# A nanobody against a PC4 domain protein from Pteriomorphia

The site on this target, a transcriptional coactivator p15 (PC4) C-terminal domain-containing protein from Pteriomorphia, poses a problem of mixed chemistry. Its strands and an adjoining loop put arginines and glutamates close to valines, prolines and aromatic rings. A binder has to cover the nonpolar surface while leaving the charged groups with partners or access to water. All structures and binding outcomes here are computed, and none has been tested by experiment.

Target sequence: MENARCNIELNNNRFVQAKEWKDQIRIDVREWELKDGKLIPTRKGISLSLNRWKLLTNSFDKLDQALAEQKDHSSHLGENVYSSVQARANCVNIRQYWLPPNETEVVPTRKGITLRPGEYAKLKDVV

Starting nanobody (VHH): DVQLQASGGGSVQAGGSLRLSCVASQNIFDGGLMGWYRQVPGSQRERVALIFESIIRYAGSVEGRFTISRDNAKNSIYLQMNNLKPEDSAVYYCRAYLFSDYWGQGTQVTVSS

Computed backbone of the complex, before any changes:
Amino acid sequence: MENARCNIELNNNRFVQAKEWKDQIRIDVREWELKDGKLIPTRKGISLSLNRWKLLTNSFDKLDQALAEQKDHSSHLGENVYSSVQARANCVNIRQYWLPPNETEVVPTRKGITLRPGEYAKLKDVV
Amino acid sequence: DVQLQASGGGSVQAGGSLRLSCVASQNIFDGGLMGWYRQVPGSQRERVALIFESIIRYAGSVEGRFTISRDNAKNSIYLQMNNLKPEDSAVYYCRAYLFSDYWGQGTQVTVSS
């Protein structure tokens, strides 16, 4: 059974879409590019299960506080996915990490998106 | 193919500063993960700093003293090392990961007390 589609623009060809895939709701936050007159998705994005989306929305208050206080912050969303604030860059990051062999700390992957404060504000309005 | 050239090592007294440079032969900043590692003889190589887009992380032992930065126009990353201690003595390697894993040849840092 498919759920209603949701397609919200966050500015700069970035979109939040609610999609059904294999009978589950996925929330896709992704950068798109205009190619030959058509918007095509890029690799700069992340697809969240509904559970991870709920954890992201639960982290909004802490992300807001971190932005306002200009302090770094990171919230774990499960399965090596994090929401974070890089205060120096004044941005919110939603990203998958991985643990390289022979290392003890996870590092970021290309599966993610970095949102400017205005884009992050629009993401919050989707809730 | 990406090649990395590290430089800027040398000898310095405790409390001093050094700046390491790493130049890549190709653009590594579009989606690349970059960092600095160090190794003393007989020990495993440890991560000192990493940079990926807006994300910067440091090892706890160097936080507040070392700063990683990048210059996209010069295909370079840097490690500014301040308030150096004898335990910072090591061979420092730059690393870039973009589809493949690339390492620089290393540059020796020696801090005397």
């Amino acid at each position: 059974m498919e759920n209603a589609r949701c397609n919200i623009e966050l500015n700069n060809n970035r979109f939040v879409q609610a999609k059904e895939w294999k009978d589950q709701i996925r929330i896709d936050v992704r950068e798109w590019e205009l190619k030959d007159g058509k918007l095509i998705p890029t690799r700069k994005g992340i697809s969240l299960s509904l559970n991870r989306w709920k954890l992201l929305t639960n982290s909004f208050d802490k992300l807001d506080q971190a932005l306002a206080e200009q302090k770094d912050h990171s919230s774990h969303l499960g399965e090596n996915v994090y929401s974070s604030v890089q205060a120096r860059a004044n941005c919110v990051n939603i990203r998958q990490y991985w643990l390289p062999p022979n290392e003890t700390e996870v590092v970021p992957t290309r599966k993610g998106i970095t949102l400017r404060p205005g884009e992050y504000a629009k993401l919050k309005d989707v809730v | 193919d990406v090649q990395l050239q590290a430089s800027g090592g040398g000898s310095v007294q405790a409390g001093g500063s050094l700046r390491l440079s790493c130049v890549a032969s190709q653009n590594i900043f579009d989606g690349g993960l970059m960092g600095w590692y160090r190794q003393v003889p007989g020990s495993q190589r440890e991560r000192v700093a990493l940079i990926f887009e807006s994300i910067i992380r440091y090892a706890g032992s160097v936080e507040g003293r070392f700063t990683i930065s990048r210059d996209n126009a010069k295909n370079s990353i840097y490690l500014q090392m301040n308030n150096l201690k004898p335990e910072d003595s090591a061979v420092y390697y730059c690393r870039a990961y973009l589809f493949s894993d690339y390492w620089g040849q290393g540059t020796q840092v020696t801090v005397s007390s």

Numbering is sequential along each chain and follows no antibody scheme. At the start, the binder's Leu33, Leu50, Phe52 and Ile55 gather around the target's Val107 and Pro108. Binder Glu53 pairs with target Arg95, while binder Arg47 and Arg95 both reach target Glu103. Each trial alters the current lead, the best design so far, and is judged against it. Replacements are always in the binder.

## 1. Tyrosine in place of Ile55

Tyrosine in place of Ile55, in CDR2, is predicted to diminish binding sharply. The isoleucine rests against the target's Gln86 and Pro108, whereas the variant has no reliable placement on the target. A long, rigid ring may fit poorly where a compact branched chain sits. The starting design remains the current lead.

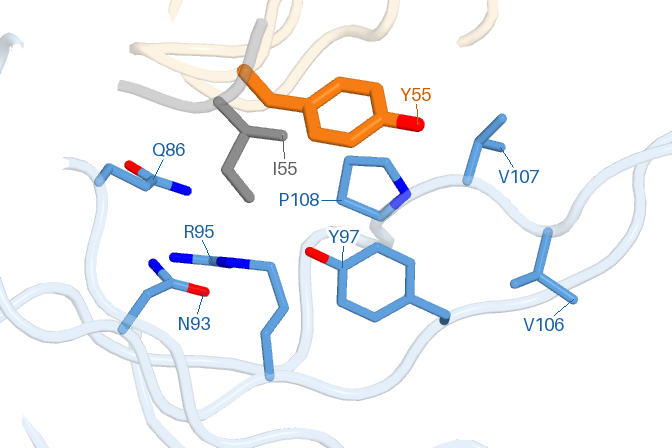
Tyrosine in place of Ile55 near target Gln86 and Pro108, with the old side chain gray, the new one orange and target residues blue. Here and below, any dashes link polar atoms that lie close in one sampled model; some don't hold up in repeat predictions, and the text doesn't count them.

## 2. Asparagine in place of Gly31

With asparagine in place of Gly31, in CDR1, computed binding goes up. Both residues only graze the target's Arg110, but the binder's Tyr97 now packs against target Trp98. Asparagine allows fewer backbone conformations than glycine, so it may help by settling the loops indirectly. Asn31 is carried forward.

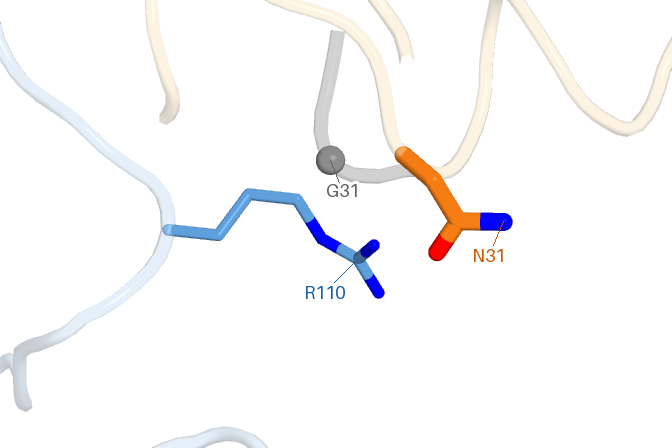
Asparagine in place of Gly31, shown with target Arg110.

## 3. Valine in place of Ser54

Valine in place of Ser54, in CDR2, is predicted to stabilize the complex. Serine lies against the target's Gln86 and hydrogen-bonds to it and to Asn93. Valine gives up those bonds, stays against Gln86 and reaches target Ala89. Hydrogen bonds at a surface compete with water, so covering more nonpolar area is plausibly the better bargain. Val54 joins the current lead.

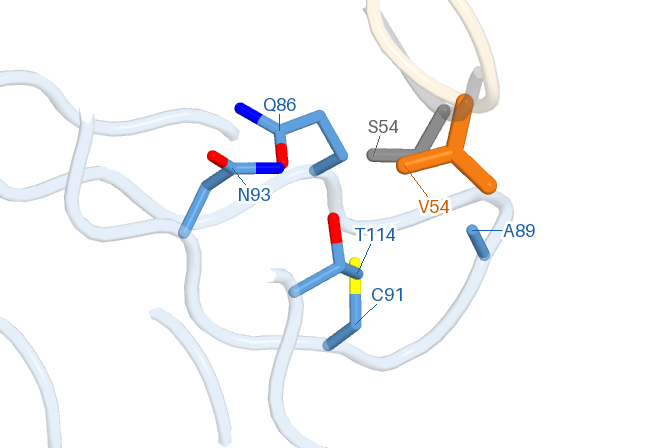
Valine in place of Ser54, among target Gln86, Ala89 and Asn93.

## 4. Valine in place of Glu53, lysine in place of Tyr97

The variant with valine in place of Glu53 (CDR2) and lysine in place of Tyr97 (CDR3) is predicted to bind far more weakly. In the current lead, the glutamate forms a salt bridge with target Arg95 and the tyrosine leans on target Trp98. Valine cannot pair with a charge, and lysine has no ring. The model cannot place the variant with confidence, and either replacement could be responsible. Neither is kept.

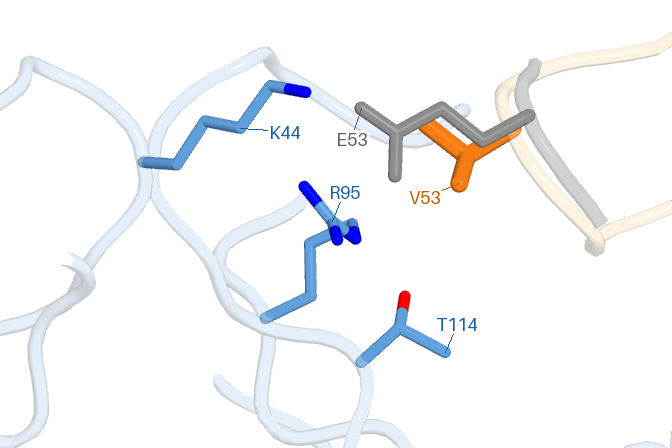
Valine in place of Glu53 near target Lys44 and Arg95, with the variant laid onto the earlier design's pose.

## 5. Tyrosine in place of Ile55, glutamate in place of Phe99

Combining tyrosine in place of Ile55 with glutamate in place of Phe99, in CDR3, sends computed binding steeply down. Phe99 only brushes the target's Arg110, while glutamate forms salt bridges with Arg110 and Arg43. Tyr55 keeps target Pro108 and meets target Tyr97, but leaves Gln86 and Asn93, which isoleucine covers in the current lead. The binder's Tyr37 also loses its hydrogen bond to target Glu103.

The new charge pairs do not rescue the design. Given trial 1, tyrosine is the likelier cause, though glutamate's own effect is unknown. Both are dropped.

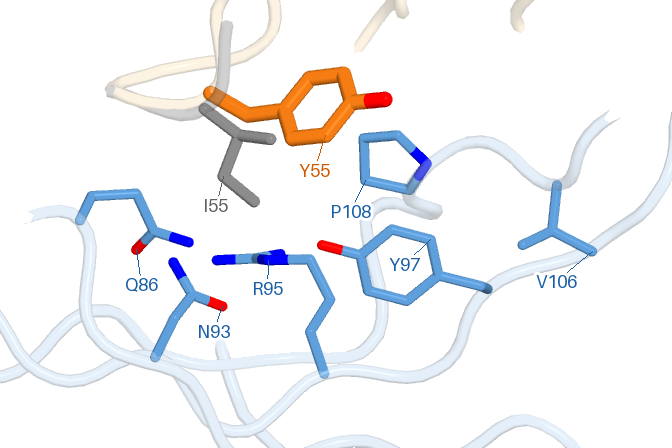
Tyrosine in place of Ile55, with target Gln86, Asn93, Tyr97 and Pro108.

## 6. Glutamate in place of Tyr97

Glutamate in place of the binder's Tyr97 is predicted to destabilize the complex. Packing against target Trp98 dwindles to a marginal touch. Elsewhere, binder Leu33 leaves target Pro108, and the salt bridges from binder Arg47 to target Glu105 and from binder Arg95 to target Glu103 disappear. A carboxylate is a poor partner for an indole face, and the wider losses suggest that the ring helps seat the whole target loop. Tyr97 stays.

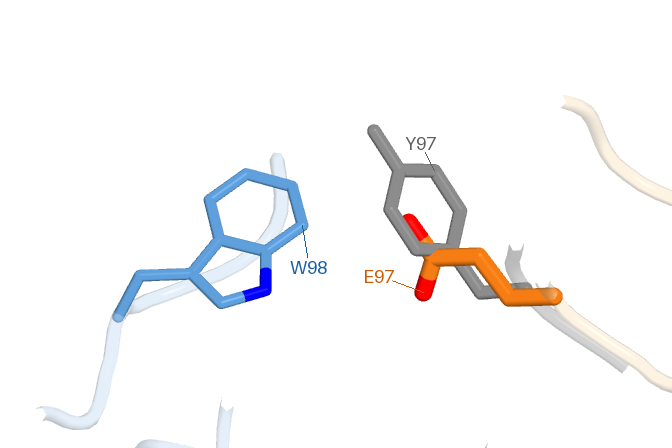
Glutamate in place of binder Tyr97, beside target Trp98.

## 7. Arginine in place of Glu53, valine in place of Phe99

Computed binding falls a long way with arginine in place of Glu53 and valine in place of Phe99. No trustworthy pose emerges. Arginine would put a positive charge where glutamate pairs with the target's Arg95, and valine removes the ring at the edge of target Arg110. Repulsion is a reasonable guess, but the effects cannot be separated. The current lead is unchanged.

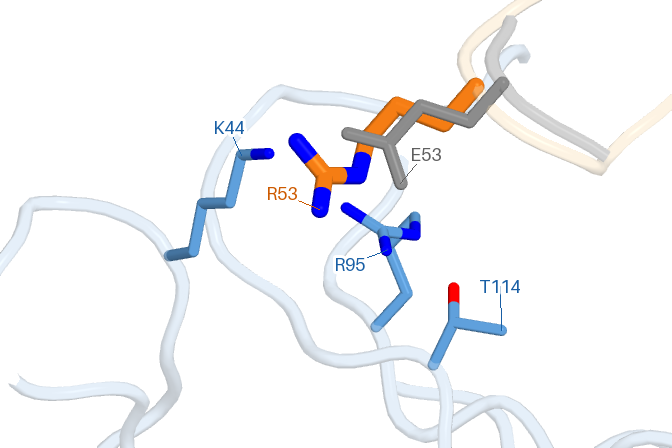
Arginine in place of Glu53 near target Lys44 and Arg95, with the variant superimposed on the earlier design's pose.

## 8. Glycine in place of Tyr58

Glycine in place of Tyr58, in CDR2, is predicted to diminish binding greatly. Neither residue makes a lasting contact with the target, so the contacts do not explain the result. The tyrosine may support the nanobody's fold near CDR2, which flexible glycine would do poorly. Tyr58 is retained.

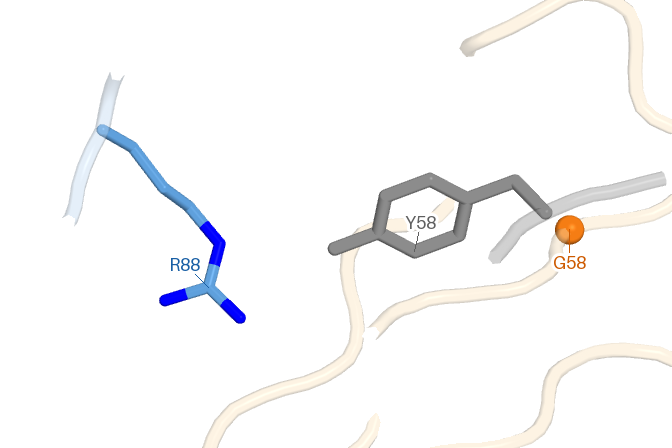
Glycine in place of Tyr58, shown with target Arg88.

## 9. Serine in place of Ile55, aspartate in place of Phe99

Serine in place of Ile55, together with aspartate in place of Phe99, is predicted to destabilize the complex severely. The variant's position on the target is uncertain. Serine lacks the bulk that spans target Gln86, Asn93 and Pro108. Aspartate might complement target Arg110, but no such pairing can be established. The pair is set aside.

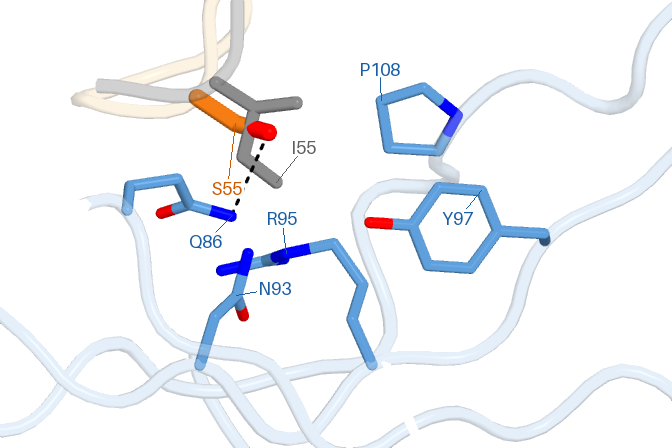
Serine in place of Ile55, near target Gln86, Asn93 and Pro108.

## 10. Glutamate in place of Ile55

With glutamate in place of Ile55, the nanobody is predicted to bind much more weakly. Again there is no dependable pose. Taking isoleucine's place against target Gln86, Asn93 and Pro108 would probably strip water from the carboxylate, a cost that nearby target Arg95 does not appear to repay. Ile55 stays.

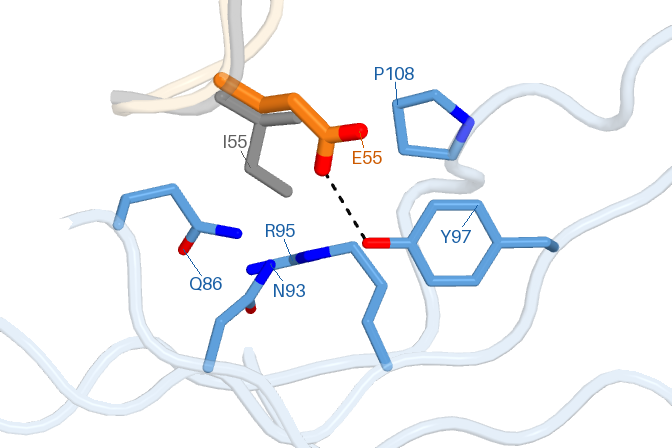
Glutamate in place of Ile55, with target Gln86, Asn93, Arg95 and Pro108.

## 11. Phenylalanine in place of Tyr58, serine in place of Arg95

Phenylalanine in place of Tyr58 and serine in place of the binder's Arg95, in CDR3, leave computed binding about level. Position 58 still has no steady target contact, and serine loses the salt bridge to target Glu103. Set beside trial 8, this suggests that the ring at 58 matters more than its hydroxyl. The salt bridge seems dispensable in this combination, although one replacement could be offsetting the other. Neither is adopted.

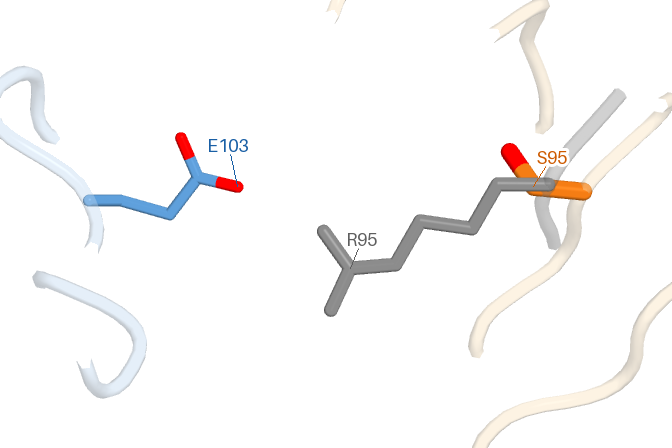
Serine in place of binder Arg95, shown with target Glu103.

## 12. Leucine in place of Arg57

Predicted binding is essentially unchanged by leucine in place of Arg57, in CDR2. Arginine's hydrogen bond to the backbone of target Val106 gives way to glancing contact with Val106 and Pro108. The binder's Arg47 also trades its salt bridge with target Glu105 for simple packing. These polar contacts may contribute little once the competition from water is counted. The current lead keeps Arg57.

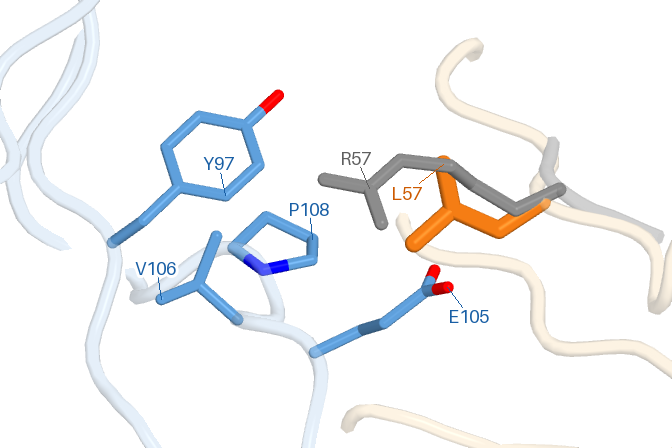
Leucine in place of Arg57, near target Glu105, Val106 and Pro108.

## 13. Threonine in place of Ile55

Threonine in place of Ile55 drives computed binding far down. The model finds no convincing arrangement of the complex. Threonine branches at the same carbon as isoleucine but is shorter and carries a hydroxyl. Branching alone therefore seems insufficient against target Gln86, Asn93 and Pro108, and the replacement is discarded.

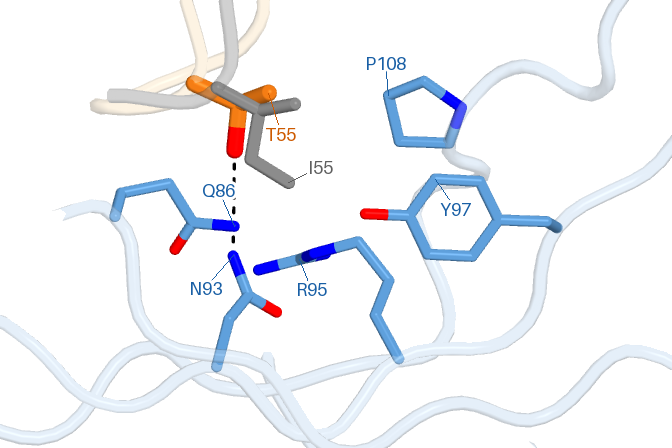
Threonine in place of Ile55, among target Gln86, Asn93 and Pro108.

## 14. Methionine in place of Arg95

Methionine in place of the binder's Arg95 is predicted to diminish binding. The salt bridge to target Glu103 goes, and methionine finds no lasting contact. Serine loses the same bridge in trial 11 with no net penalty, so charge may not be the whole explanation. A long nonpolar chain may suit this polar spot less well, or Phe58 may have compensated in that trial. Arg95 remains.

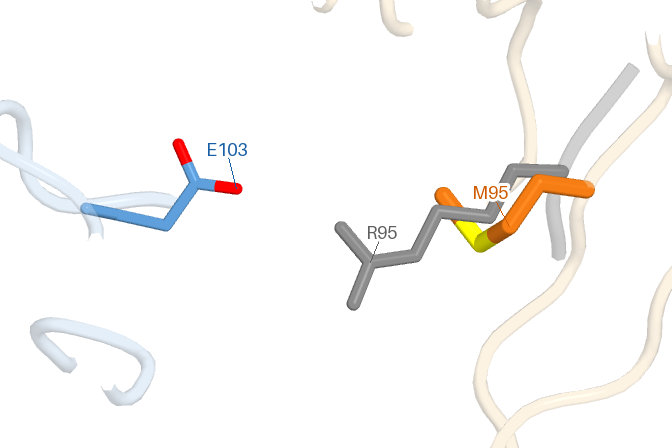
Methionine in place of binder Arg95, shown with target Glu103.

## 15. Serine in place of Ile55

On its own, serine in place of Ile55 is predicted to destabilize the complex greatly. As in trial 9, the variant cannot be placed reliably, so Asp99 is not needed to explain that result. A small polar side chain presumably leaves the surface from target Gln86 to Pro108 uncovered. The current lead stands.

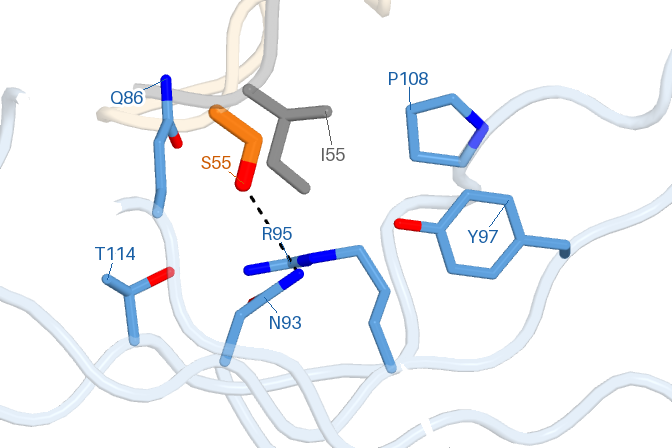
Serine in place of Ile55, with target Gln86, Asn93, Arg95 and Pro108.

## 16. Tryptophan in place of Tyr97, tyrosine in place of Phe99

With tryptophan in place of Tyr97 and tyrosine in place of Phe99, the nanobody is predicted to bind more tightly. Trp97 maintains the packing on target Trp98 with a broader ring. Tyr99 both lies against target Arg110 and hydrogen-bonds to it, where phenylalanine hardly reaches. Tyrosine suits arginine because it offers an aromatic face as well as a hydroxyl. Either replacement may supply the gain, and both are carried forward.

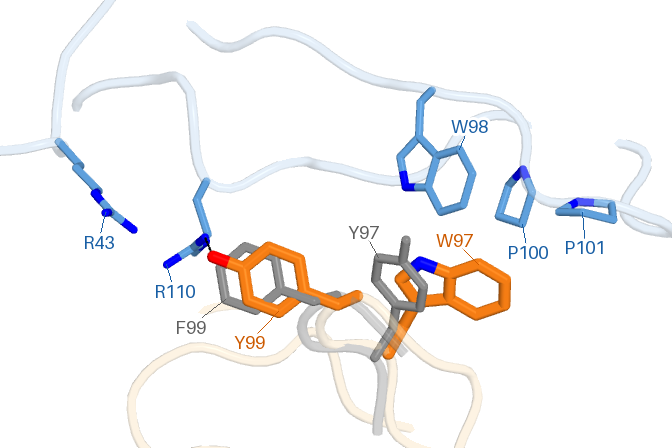
Tryptophan in place of Tyr97 and tyrosine in place of Phe99, with target Trp98, Pro100 and Arg110.

## 17. Serine in place of Trp97

Computed binding goes down with serine in place of Trp97. The packing against target Trp98 is lost, and serine makes no steady contact of its own. Together with trial 6, this points to a need for a large aromatic surface here, though it does not show that tryptophan beats tyrosine. Trp97 is kept.

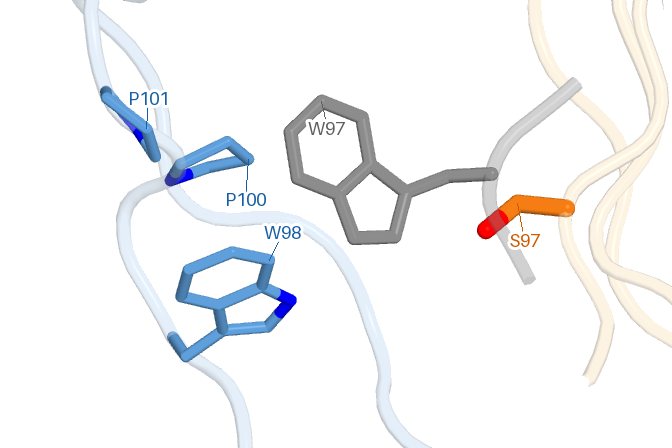
Serine in place of Trp97, beside target Trp98, Pro100 and Pro101.

## 18. Leucine in place of Ile55, histidine in place of Tyr99

The variant carrying leucine in place of Ile55 and histidine in place of Tyr99 is predicted to bind more weakly. Leucine preserves the contacts with target Gln86, Asn93 and Pro108 and adds target Arg95. Histidine loses the hydrogen bond and packing at target Arg110, which it only skims. That loss could account for the decline, but leucine's different shape may also contribute. Neither is taken up.

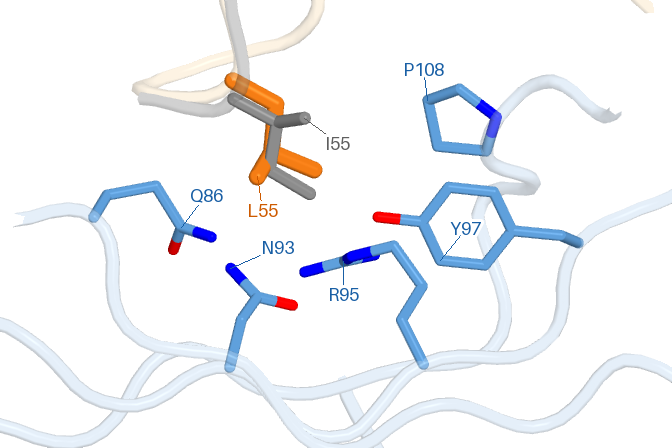
Leucine in place of Ile55, among target Gln86, Asn93, Arg95 and Pro108.

## 19. Alanine in place of Leu33

Alanine in place of Leu33, in CDR1, is predicted to boost binding. Leucine packs against target Val107 and Pro108, and alanine scarcely meets them. However, the binder's Leu50 now reaches Pro108 and its Trp97 reaches Val107. The smaller side chain appears to make room for its neighbors to close on the target loop. Ala33 enters the current lead.

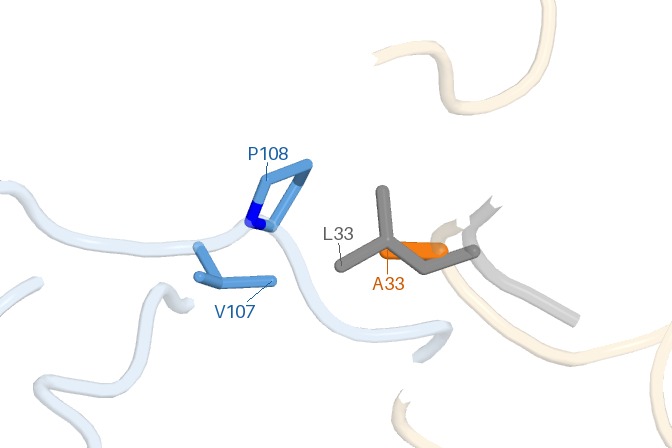
Alanine in place of Leu33, next to target Val107 and Pro108.

## The resulting design

The best design overall comes from trial 19 and differs from the start by Asn31, Ala33, Val54, Trp97 and Tyr99. It is predicted to bind far more tightly than the starting nanobody, with a confidently modelled interface.

Final sequence: DVQLQASGGGSVQAGGSLRLSCVASQNIFDNGAMGWYRQVPGSQRERVALIFEVIIRYAGSVEGRFTISRDNAKNSIYLQMNNLKPEDSAVYYCRAWLYSDYWGQGTQVTVSS

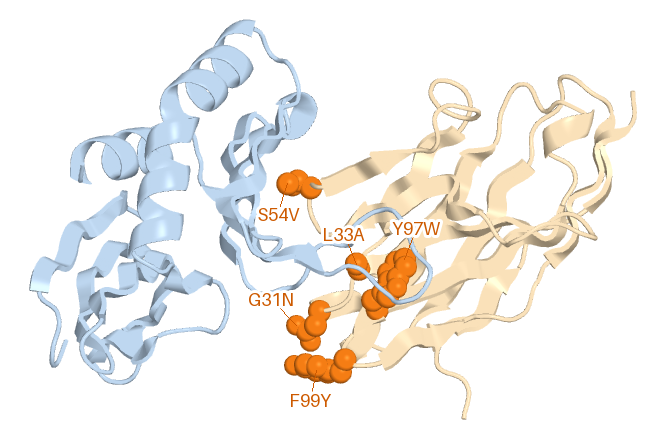
The whole final complex, with the target pale blue, the binder pale orange and the side chains that differ from the start as orange spheres.

## What this target wants from a binder

The predictions favor close nonpolar packing around the target's Val107 and Pro108, supplied by binder Leu50, Phe52, Ile55 and Trp97, with a small residue at 33 to leave room. Position 55 looks the most demanding. Tyrosine, serine, threonine and glutamate each cause large predicted losses there, while leucine keeps the contacts but is never tested alone. Beside it, valine at 54 is favored over serine against target Gln86 and Ala89.

In CDR3, the predictions favor an aromatic ring at 97 against target Trp98 and Pro100, and disfavor serine or glutamate. Tyrosine at 99 suits target Arg110, although its separate contribution is unresolved.

Among the polar contacts, binder Glu53 opposite target Arg95 is prudent to keep, though it is only replaced alongside other changes. Binder Tyr37, Arg47 and Arg95 meet target Glu103, and Arg47 also meets Glu105. Methionine at 95 is disfavored, while position 57 tolerates leucine. Away from close contact, the predictions favor asparagine over glycine at 31 and a ring over glycine at 58. They give no support to adding salt bridges at the expense of packing.